Mutating a minibinder against a FadR/GntR family regulator

The target is a FadR/GntR family transcriptional regulator from Fundidesulfovibrio.

Target sequence: MLDDKRLTEYFERMLLAKPGRIREVVEFRMVVEPGVAALAASRRSEGDLARLRKLVERQQAAPAEDYAELDAKFHMALARATGNEVVWEMAAVLHDLAGESRAAPLISRERLEASLRDHVRILKAIEDADPEACREAMRSHLENVGRKAGDSARA

Starting binder sequence: QLLLAEFLLFLLQGTPEARRRYYRARRRFYRWYYRDDDLSEEEIDEIFDRDIRSSPLFRFFRRRRRRR

In silico complex, binder last:
Amino acid sequence: MLDDKRLTEYFERMLLAKPGRIREVVEFRMVVEPGVAALAASRRSEGDLARLRKLVERQQAAPAEDYAELDAKFHMALARATGNEVVWEMAAVLHDLAGESRAAPLISRERLEASLRDHVRILKAIEDADPEACREAMRSHLENVGRKAGDSARA
Amino acid sequence: QLLLAEFLLFLLQGTPEARRRYYRARRRFYRWYYRDDDLSEEEIDEIFDRDIRSSPLFRFFRRRRRRR
């Protein structure tokens, strides 16, 4: 039986930042999140939709330092809207791993505003219950995230 | 402190203590997620308790410990 200390050390090493780790996280998100978005568009309730709308409204009004938290909640709300308990639990468990990839692209007002425009497009596809539009909107968003995260890592 | 770390400890250890740590971390996650929803902490806890009862992961672990 592995003791808690050895397991904690293993997890910390797994989570330690390395050159290129943010690219690996963005790649993981690209594999998973467009499908999550498409499923959310197919299955969201009116309550799910109301939550997503409110999150976008808050992102529009929030100071820059709060945007990363609201971004995280937006992606969690998409996972919730799938109606799939496994998707929800795994998204919640993996939430911490995505943190740097969410924060790194948001280093300027222009990048923050571009991310918000991406979220508005995703929300529109959810409102329309259009899975393929939602998949493409999330894919495009994550391409932008990957480009911006790469620029931040060089700085 | 990380939900992933508590989840992995719970999966690997399977002890009541590891489960309590994971539940505590998950309850904090729910309170974070629903903080701005005009819900009391008691209402958020009820959402968590409902979700736990239907959770595939927790039902799976409970069955493995009950051998019949």

All structures and effects on binding described here are estimates from a computational model, not measured results.

Is L3M/L4R/Y33F/E41A predicted to weaken the interaction between the binder and the target? No, it is essentially unaffected in the model. Binder Met3 keeps a backbone hydrogen bond to target Asp96 but loses target Ala92. Binder Arg4 gives up target Leu94 and forms a salt bridge with Asp96, which may compensate. Without its hydroxyl, binder residue 33 still lies against target Arg51, Met76, Ala77 and Trp88, while binder residue 41 makes no lasting contact in either form. The starting design remains the parent sequence.

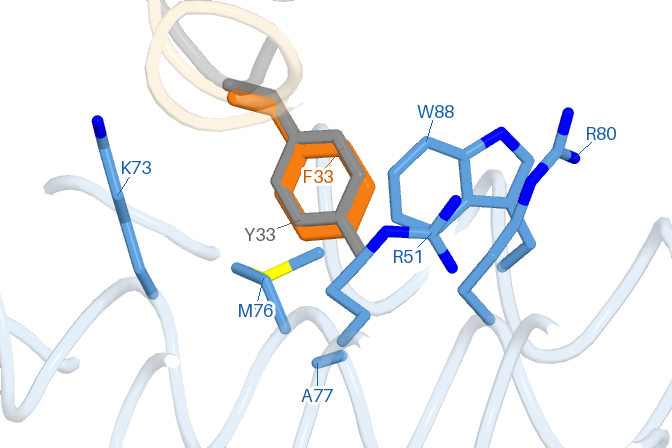
Y33F near target Arg51, Met76, Ala77 and Trp88, with the old side chain gray, the new one orange and target residues blue. Only one of the repeated predictions is pictured each time, with dashes for its possible hydrogen bonds; the discussion ignores those that don't recur across predictions.

Is L2K/W32E expected to increase the binder's affinity for the target? No; a decrease is expected. Trp32, in the binder's second helix, hydrogen-bonds to target Glu69 and spreads across target Ala72, Lys73, Met76 and His95. Glutamate loses that packing and puts a negative charge beside Glu69. This is a plausible cause, although binder Lys2 also abandons the leucine's contacts with target Leu15 and Asp96 for Glu12.

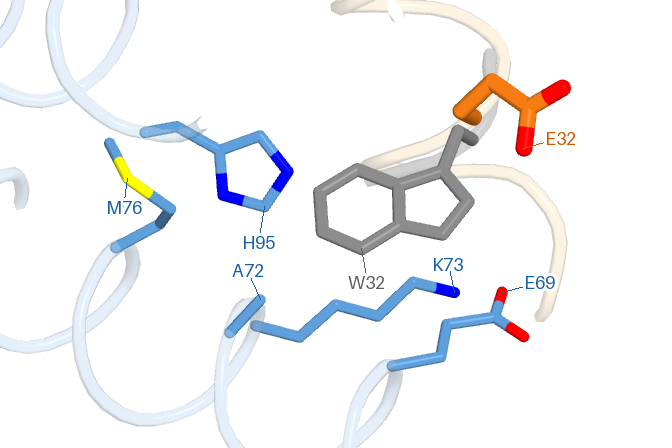
W32E beside target Glu69, Lys73, Met76 and His95.

Is predicted binding lower or higher after L2N/L9E? Neither; it is essentially the same. Binder Asn2 keeps target Asp96 but loses Leu15. In the binder's first helix, Glu9 exchanges packing against target Asp4 and Leu7 for contacts with target Arg6 and Thr8, plus hydrogen bonds to the backbone of Leu7 and Thr8. The gains may offset the losses, and the parent sequence stays.

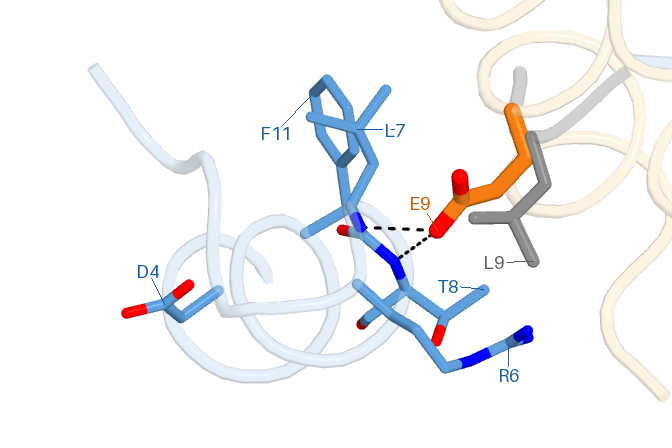
L9E beside target Asp4, Arg6, Leu7 and Thr8.

True or false: the L3M/R26F/Y33F/D37E mutant is predicted to bind less tightly than the parent sequence. False; it is predicted to bind more tightly. Binder residue 26 trades a salt bridge with target Glu89 for a ring resting on target Glu89 and Ala92. The longer binder Glu37 keeps the salt bridge to target Arg51 and adds packing against it. Binder Met3 and Phe33 retain their predecessors' contacts, so the added packing at 26 and 37 is a likely explanation, though neither is tested alone. All four mutations are carried into the new parent sequence.

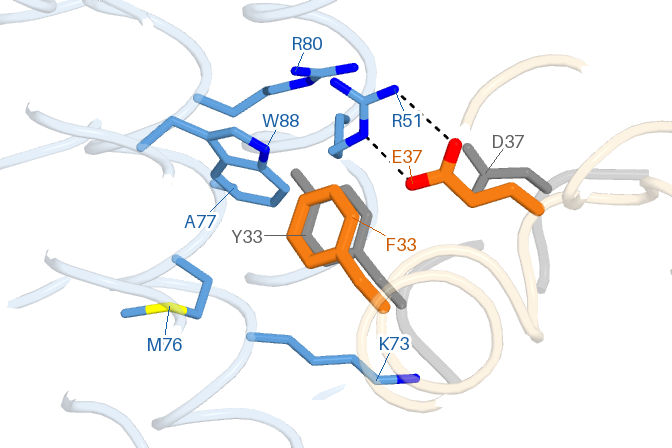
Y33F and D37E near target Arg51, Met76, Ala77 and Trp88.

Could W32Y/E37Y/S55K/L57N weaken the interaction with the target? Yes, it is predicted to. Binder Tyr32, smaller than tryptophan, loses target Ala72 and Met76 and the hydrogen bond to target Glu69. Binder Tyr37 cannot form the salt bridge with target Arg51, and binder Asn57 has no lasting contact. Binder Lys55 turns a hydrogen bond with target Glu89 into a salt bridge, apparently too little to make up the difference.

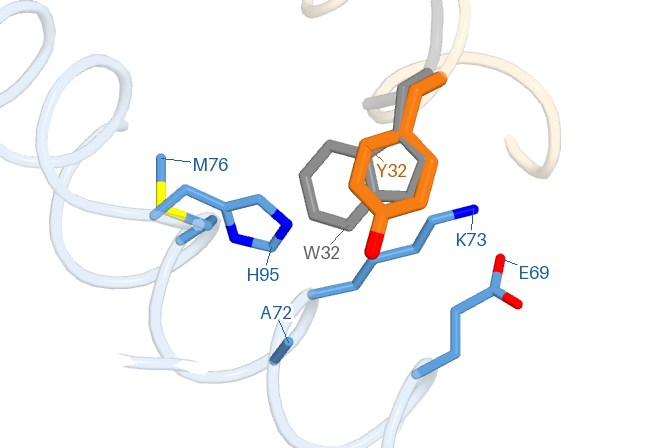
W32Y beside target Glu69, Ala72, Lys73 and Met76.

What is L2T/R68Q likely to do to binding? Likely nothing, according to the prediction. Binder Thr2 keeps the backbone hydrogen bond to target Glu12 while losing the leucine's contacts with target Leu15 and Leu16, which suggests those contacts add little. Binder residue 68, at the end of the chain, engages the target in neither form. The mutations are not kept.

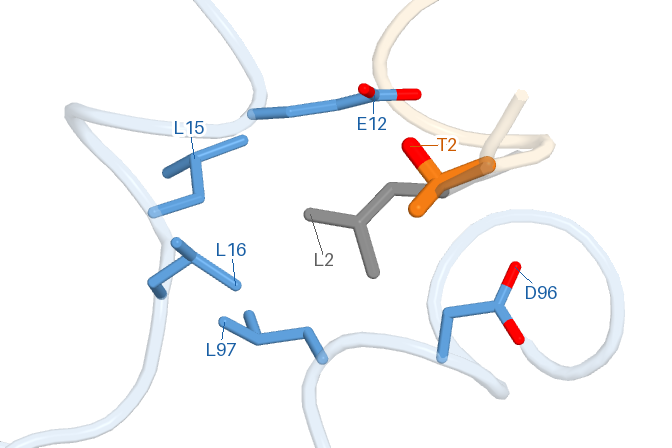
L2T near target Glu12, Leu15, Leu16 and Asp96.

Does F58I/F61V weaken the modelled interaction? No, the interaction is predicted to tighten. Both mutations replace rings with smaller branched side chains in the binder's fourth helix. Binder residue 58 only grazes target Glu89 before and after, and residue 61 has no stable partner on the target, so the contacts do not explain the gain. This mutant becomes the parent sequence.

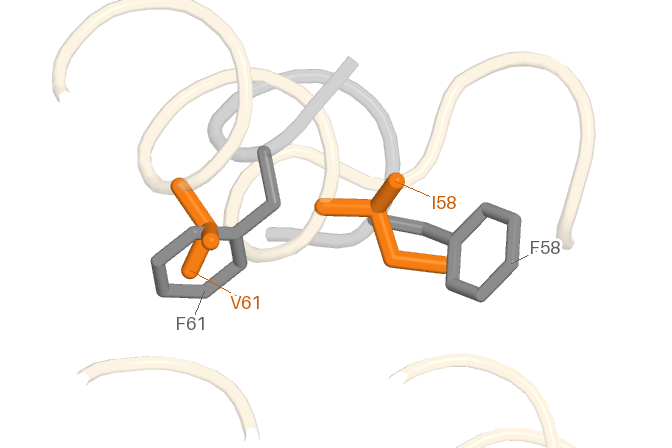
F58I and F61V, with no target residue near enough to be drawn.

Is Q1Y/A5L/L9N/W32Y expected to increase affinity? No; a large decrease is expected. Binder Tyr32 again loses target Ala72, Met76 and the Glu69 hydrogen bond, and this time His95 too. Binder Asn9 holds target Leu7 but releases Asp4 and Thr8. Binder Leu5 settles against target Phe11 and Glu12, while binder residue 1 remains peripheral. The recurring losses suggest that position 32 needs tryptophan's broad double ring, though the other mutations may contribute.

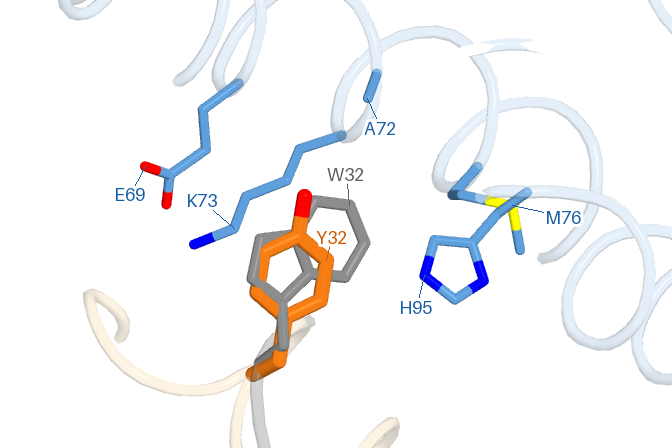
W32Y among target Glu69, Ala72, Met76 and His95.

Is computed binding lower or higher after L8M/Y22D/F33Y/R35E? Much lower. Binder Met8 loses target Phe11, and binder Asp22 loses the tyrosine's hydrogen bond to target Glu89 and its packing against target Val93. Reversing the charge at binder residue 35 gives a salt bridge with target Lys73 but places an acid beside its former partner, target Glu69. Binder Tyr33 gains hydrogen bonds to target Arg51. The whole binder shifts on the target, making the damage hard to assign.

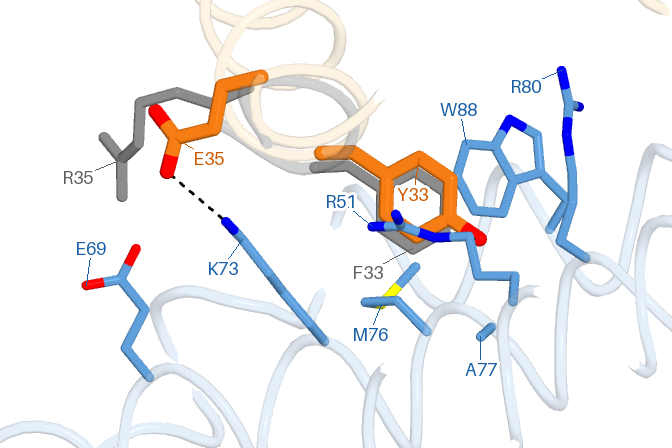
F33Y and R35E near target Arg51, Glu69, Lys73 and Trp88.

True or false: the L9I/L57W mutant is expected to bind less tightly than the parent sequence. True, its predicted binding is weaker. Binder Ile9 exchanges target Asp4 for Phe11, and binder Trp57 touches the same target residues as leucine, Glu89 and Met90. Neighboring binder Pro56 loses target Glu85, perhaps displaced by the bulkier ring, but these small changes offer no clear explanation.

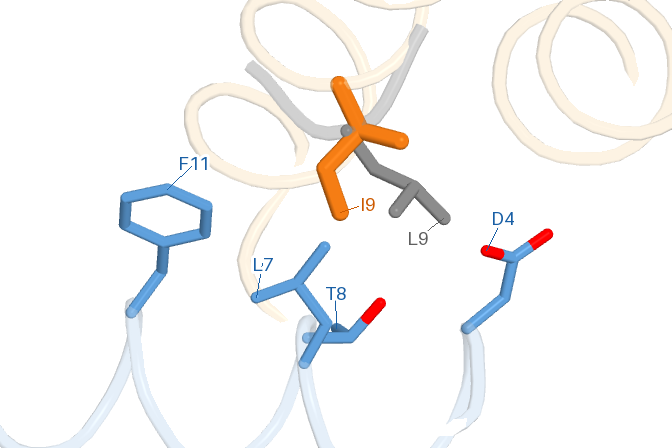
L9I beside target Asp4, Leu7, Thr8 and Phe11.

Could L2Q/F26H/E37T/L57T weaken the interaction? Yes, weakening is predicted. Binder Gln2 loses target Leu15, binder His26 loses target Ala92, and the short, neutral binder Thr37 no longer holds target Arg51. Binder Thr57 hydrogen-bonds to target Glu89 in place of packing against Glu89 and Met90. Less nonpolar contact and a missing salt bridge probably act together.

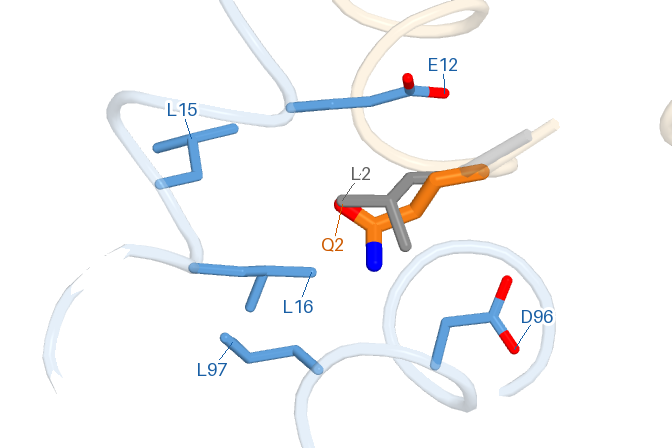
L2Q near target Glu12, Leu15, Leu16 and Asp96.

What is L2W/L4I/F26L/L57P likely to do to binding? It is predicted to diminish it greatly. Binder Trp2 swaps target Leu15 for Leu97, binder Ile4 loses target Leu94, and binder Leu26 only brushes target Glu89 and Ala92. Proline at binder position 57 loses target Met90 and may distort the start of the fourth helix. Consistent with that, binder Ser54 and Ser55 lose their hydrogen bonds to target Glu85 and Glu89.

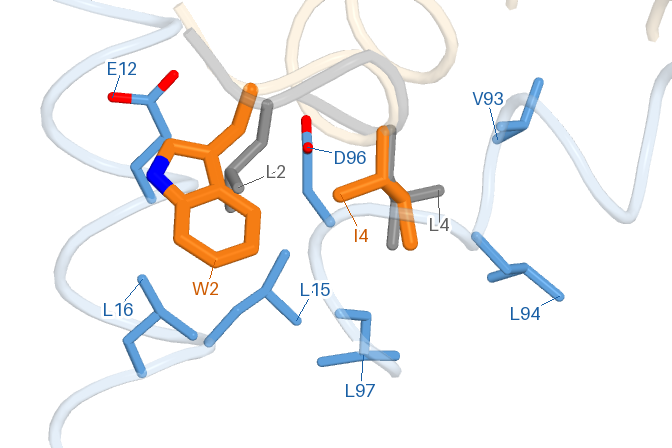
L2W and L4I near target Leu15, Val93, Leu94 and Leu97.

Does Q1M/M3E/F26R/I58T weaken the predicted interaction? Yes, it does. Binder Glu3 loses target Ala92 and the backbone hydrogen bond to target Asp96, possibly because an acid is unwelcome near another acid. Binder Arg26 hydrogen-bonds to the backbone of target Glu89 but also leaves Ala92. Binder Thr58 loses a faint contact with that glutamate, and the packing of binder Met1 against target Glu12 apparently cannot compensate.

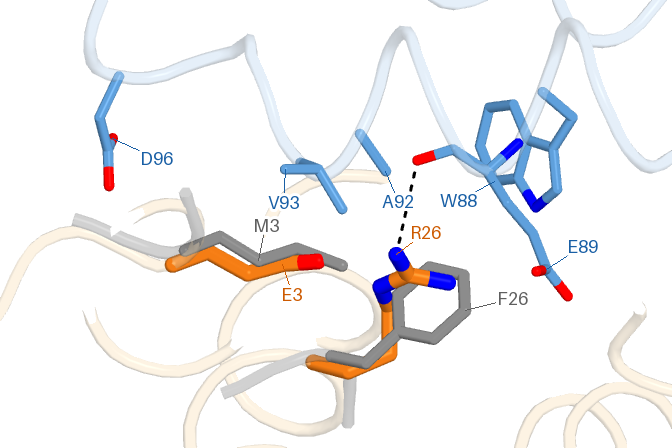
M3E and F26R beside target Glu89, Ala92, Val93 and Asp96.

Is L4R/L11F expected to increase affinity? No; essentially no change is expected. Binder Arg4 loses target Leu94 but lies along target Leu15, Val93 and Leu97 and hydrogen-bonds to the backbone of target Leu15 and Ala17. Its long aliphatic stem may stand in for leucine, which also fits the first mutant. Binder Phe11 reaches target Glu12 as binder Leu2 stops packing there. The parent sequence is retained.

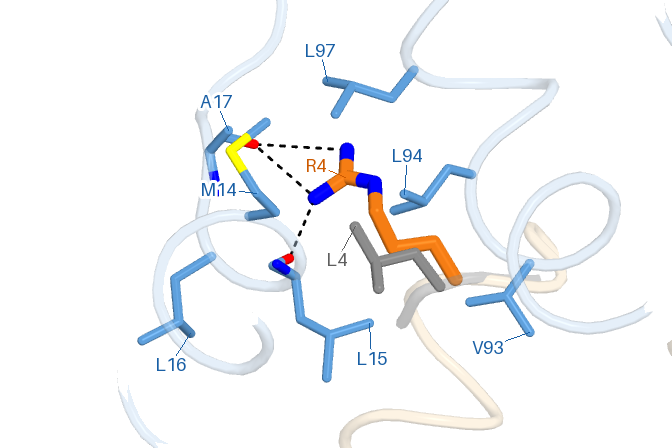
L4R near target Leu15, Ala17, Val93 and Leu97, with the old binder laid onto the new pose.

Is predicted binding lower or higher after M3L/F26R/F33Y/I58F? Much lower. All four mutations restore starting residues. Binder positions 3, 33 and 58 keep their contacts, while binder Arg26 loses target Ala92 and binder Leu57 loses target Met90. The result supports a role for Phe26, but such modest contact changes do not fully explain so large a drop.

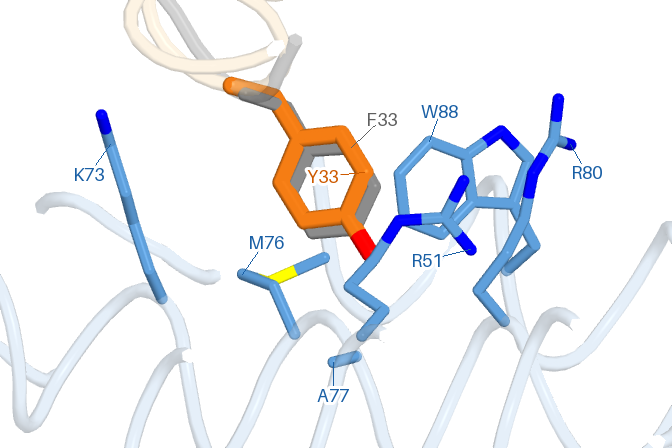
F33Y beside target Arg51, Met76, Ala77 and Trp88.

True or false: the F29Y/F33Y mutant binds less tightly than the parent sequence in the model. True, weaker binding is predicted. Each binder ring gains only a hydroxyl and keeps its partners, including target Met76 and Trp88. The contacts therefore give no explanation, although burying a polar group against this largely nonpolar patch could be costly. Position 33 accepts either ring in the first comparison, which tentatively points to position 29.

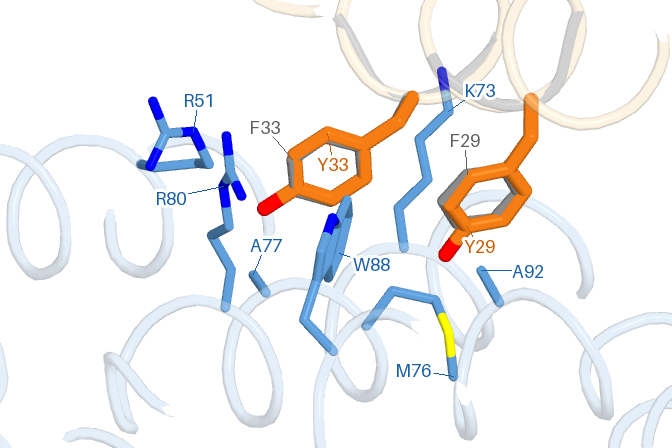
F29Y and F33Y near target Met76, Ala77, Trp88 and Ala92.

Could L8Q/R21M/F29L/L57Q weaken the interaction? Yes, it is predicted to weaken it severely. The mutant cannot be placed reliably on the target, so its contacts are unknown. In the parent sequence, binder Leu8 covers target Phe11, binder Arg21 hydrogen-bonds to target Thr8, binder Phe29 sits among target Met76, Trp88, Ala92 and His95, and binder Leu57 meets target Glu89 and Met90. Disturbing all four sites presumably removes too much support.

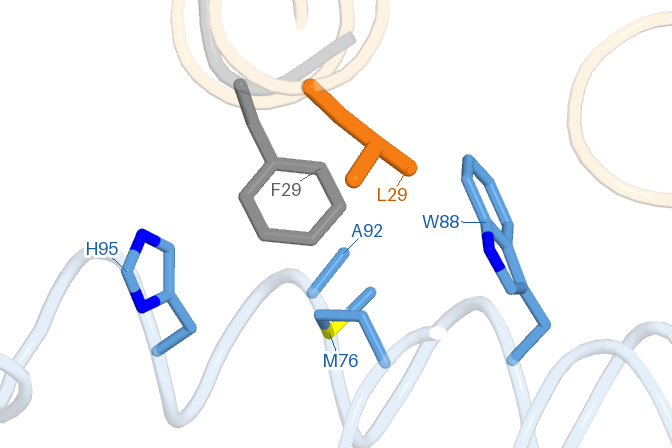
F29L with target Met76, Trp88, Ala92 and His95.

What is E6L/L9I/F29I/L57H likely to do to binding? A sharp decline is predicted. Binder Ile29 keeps target Ala92 and His95 but no longer reaches Met76 or Trp88, suggesting that a ring is needed to span the patch. Binder His57 hydrogen-bonds to target Glu89 but loses Met90, and binder Ser54 and Ser55 lose their hydrogen bonds to the target. Binder Ile9 again trades target Asp4 for Phe11. Binder Leu6 removes a like charge near target Glu12, but any benefit is outweighed.

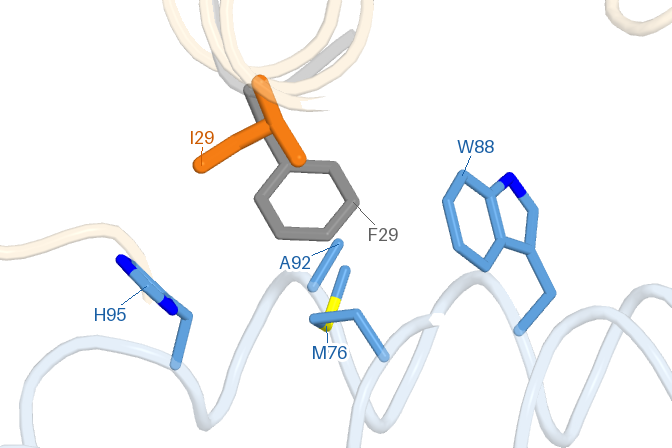
F29I near target Met76, Trp88, Ala92 and His95.

Does M3Q/L9F/F29Y/R35E weaken the computed interaction? Yes, by a wide margin. Binder Tyr29 retains only target Ala92, and binder Gln3 loses target Ala92, Val93 and the hydrogen bond to Asp96. Binder Phe9 leaves target Asp4, Leu7 and Thr8 for Phe11. Binder Glu35 again pairs with target Lys73 while sitting near the like-charged target Glu69. Lost packing and charge repulsion may both contribute.

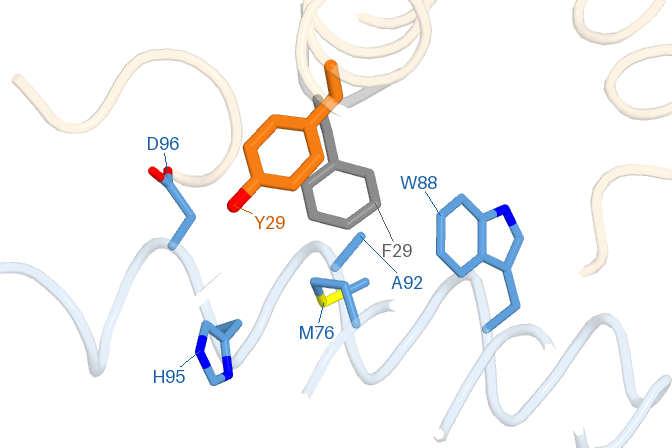
F29Y near target Met76, Trp88, Ala92 and His95.

The best design overall carries L3M/R26F/Y33F/D37E/F58I/F61V and is predicted to bind far better than the starting binder, with a confidently modelled interface.

Final binder sequence: QLMLAEFLLFLLQGTPEARRRYYRAFRRFYRWFYRDEDLSEEEIDEIFDRDIRSSPLIRFVRRRRRRR

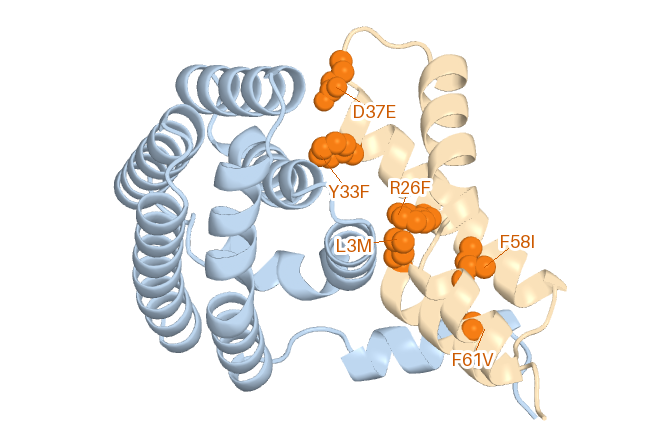
The final complex, with the target pale blue, the binder pale orange and side chains that differ from the start as orange spheres.

Against this target, the predictions favor an aromatic face on the binder's second helix. Binder Phe26 covers target Glu89 and Ala92, binder Phe29 and Phe33 share target Met76 and Trp88, and binder Trp32 spans target Glu69, Ala72, Lys73, Met76 and His95. Every mutant that replaces Phe26, Phe29 or Trp32 fares worse, though always alongside other mutations. Beside these rings, the predictions favor complementary charges, with binder Arg35 facing target Glu69 and binder Glu37 facing target Arg51.

Elsewhere, the favored binder has nonpolar residues at position 3, against target Ala92 and Val93, and at position 8, against target Phe11. It keeps leucine at 57, against target Glu89 and Met90, and has smaller branched residues at 58 and 61 for reasons the contacts leave open. Binder positions 2, 4 and 9 tolerate some polar replacements. The predictions argue against shrinking the central rings, adding a hydroxyl at binder position 29, placing acids near target Glu69, and putting polar residues, tryptophan or proline at binder position 57.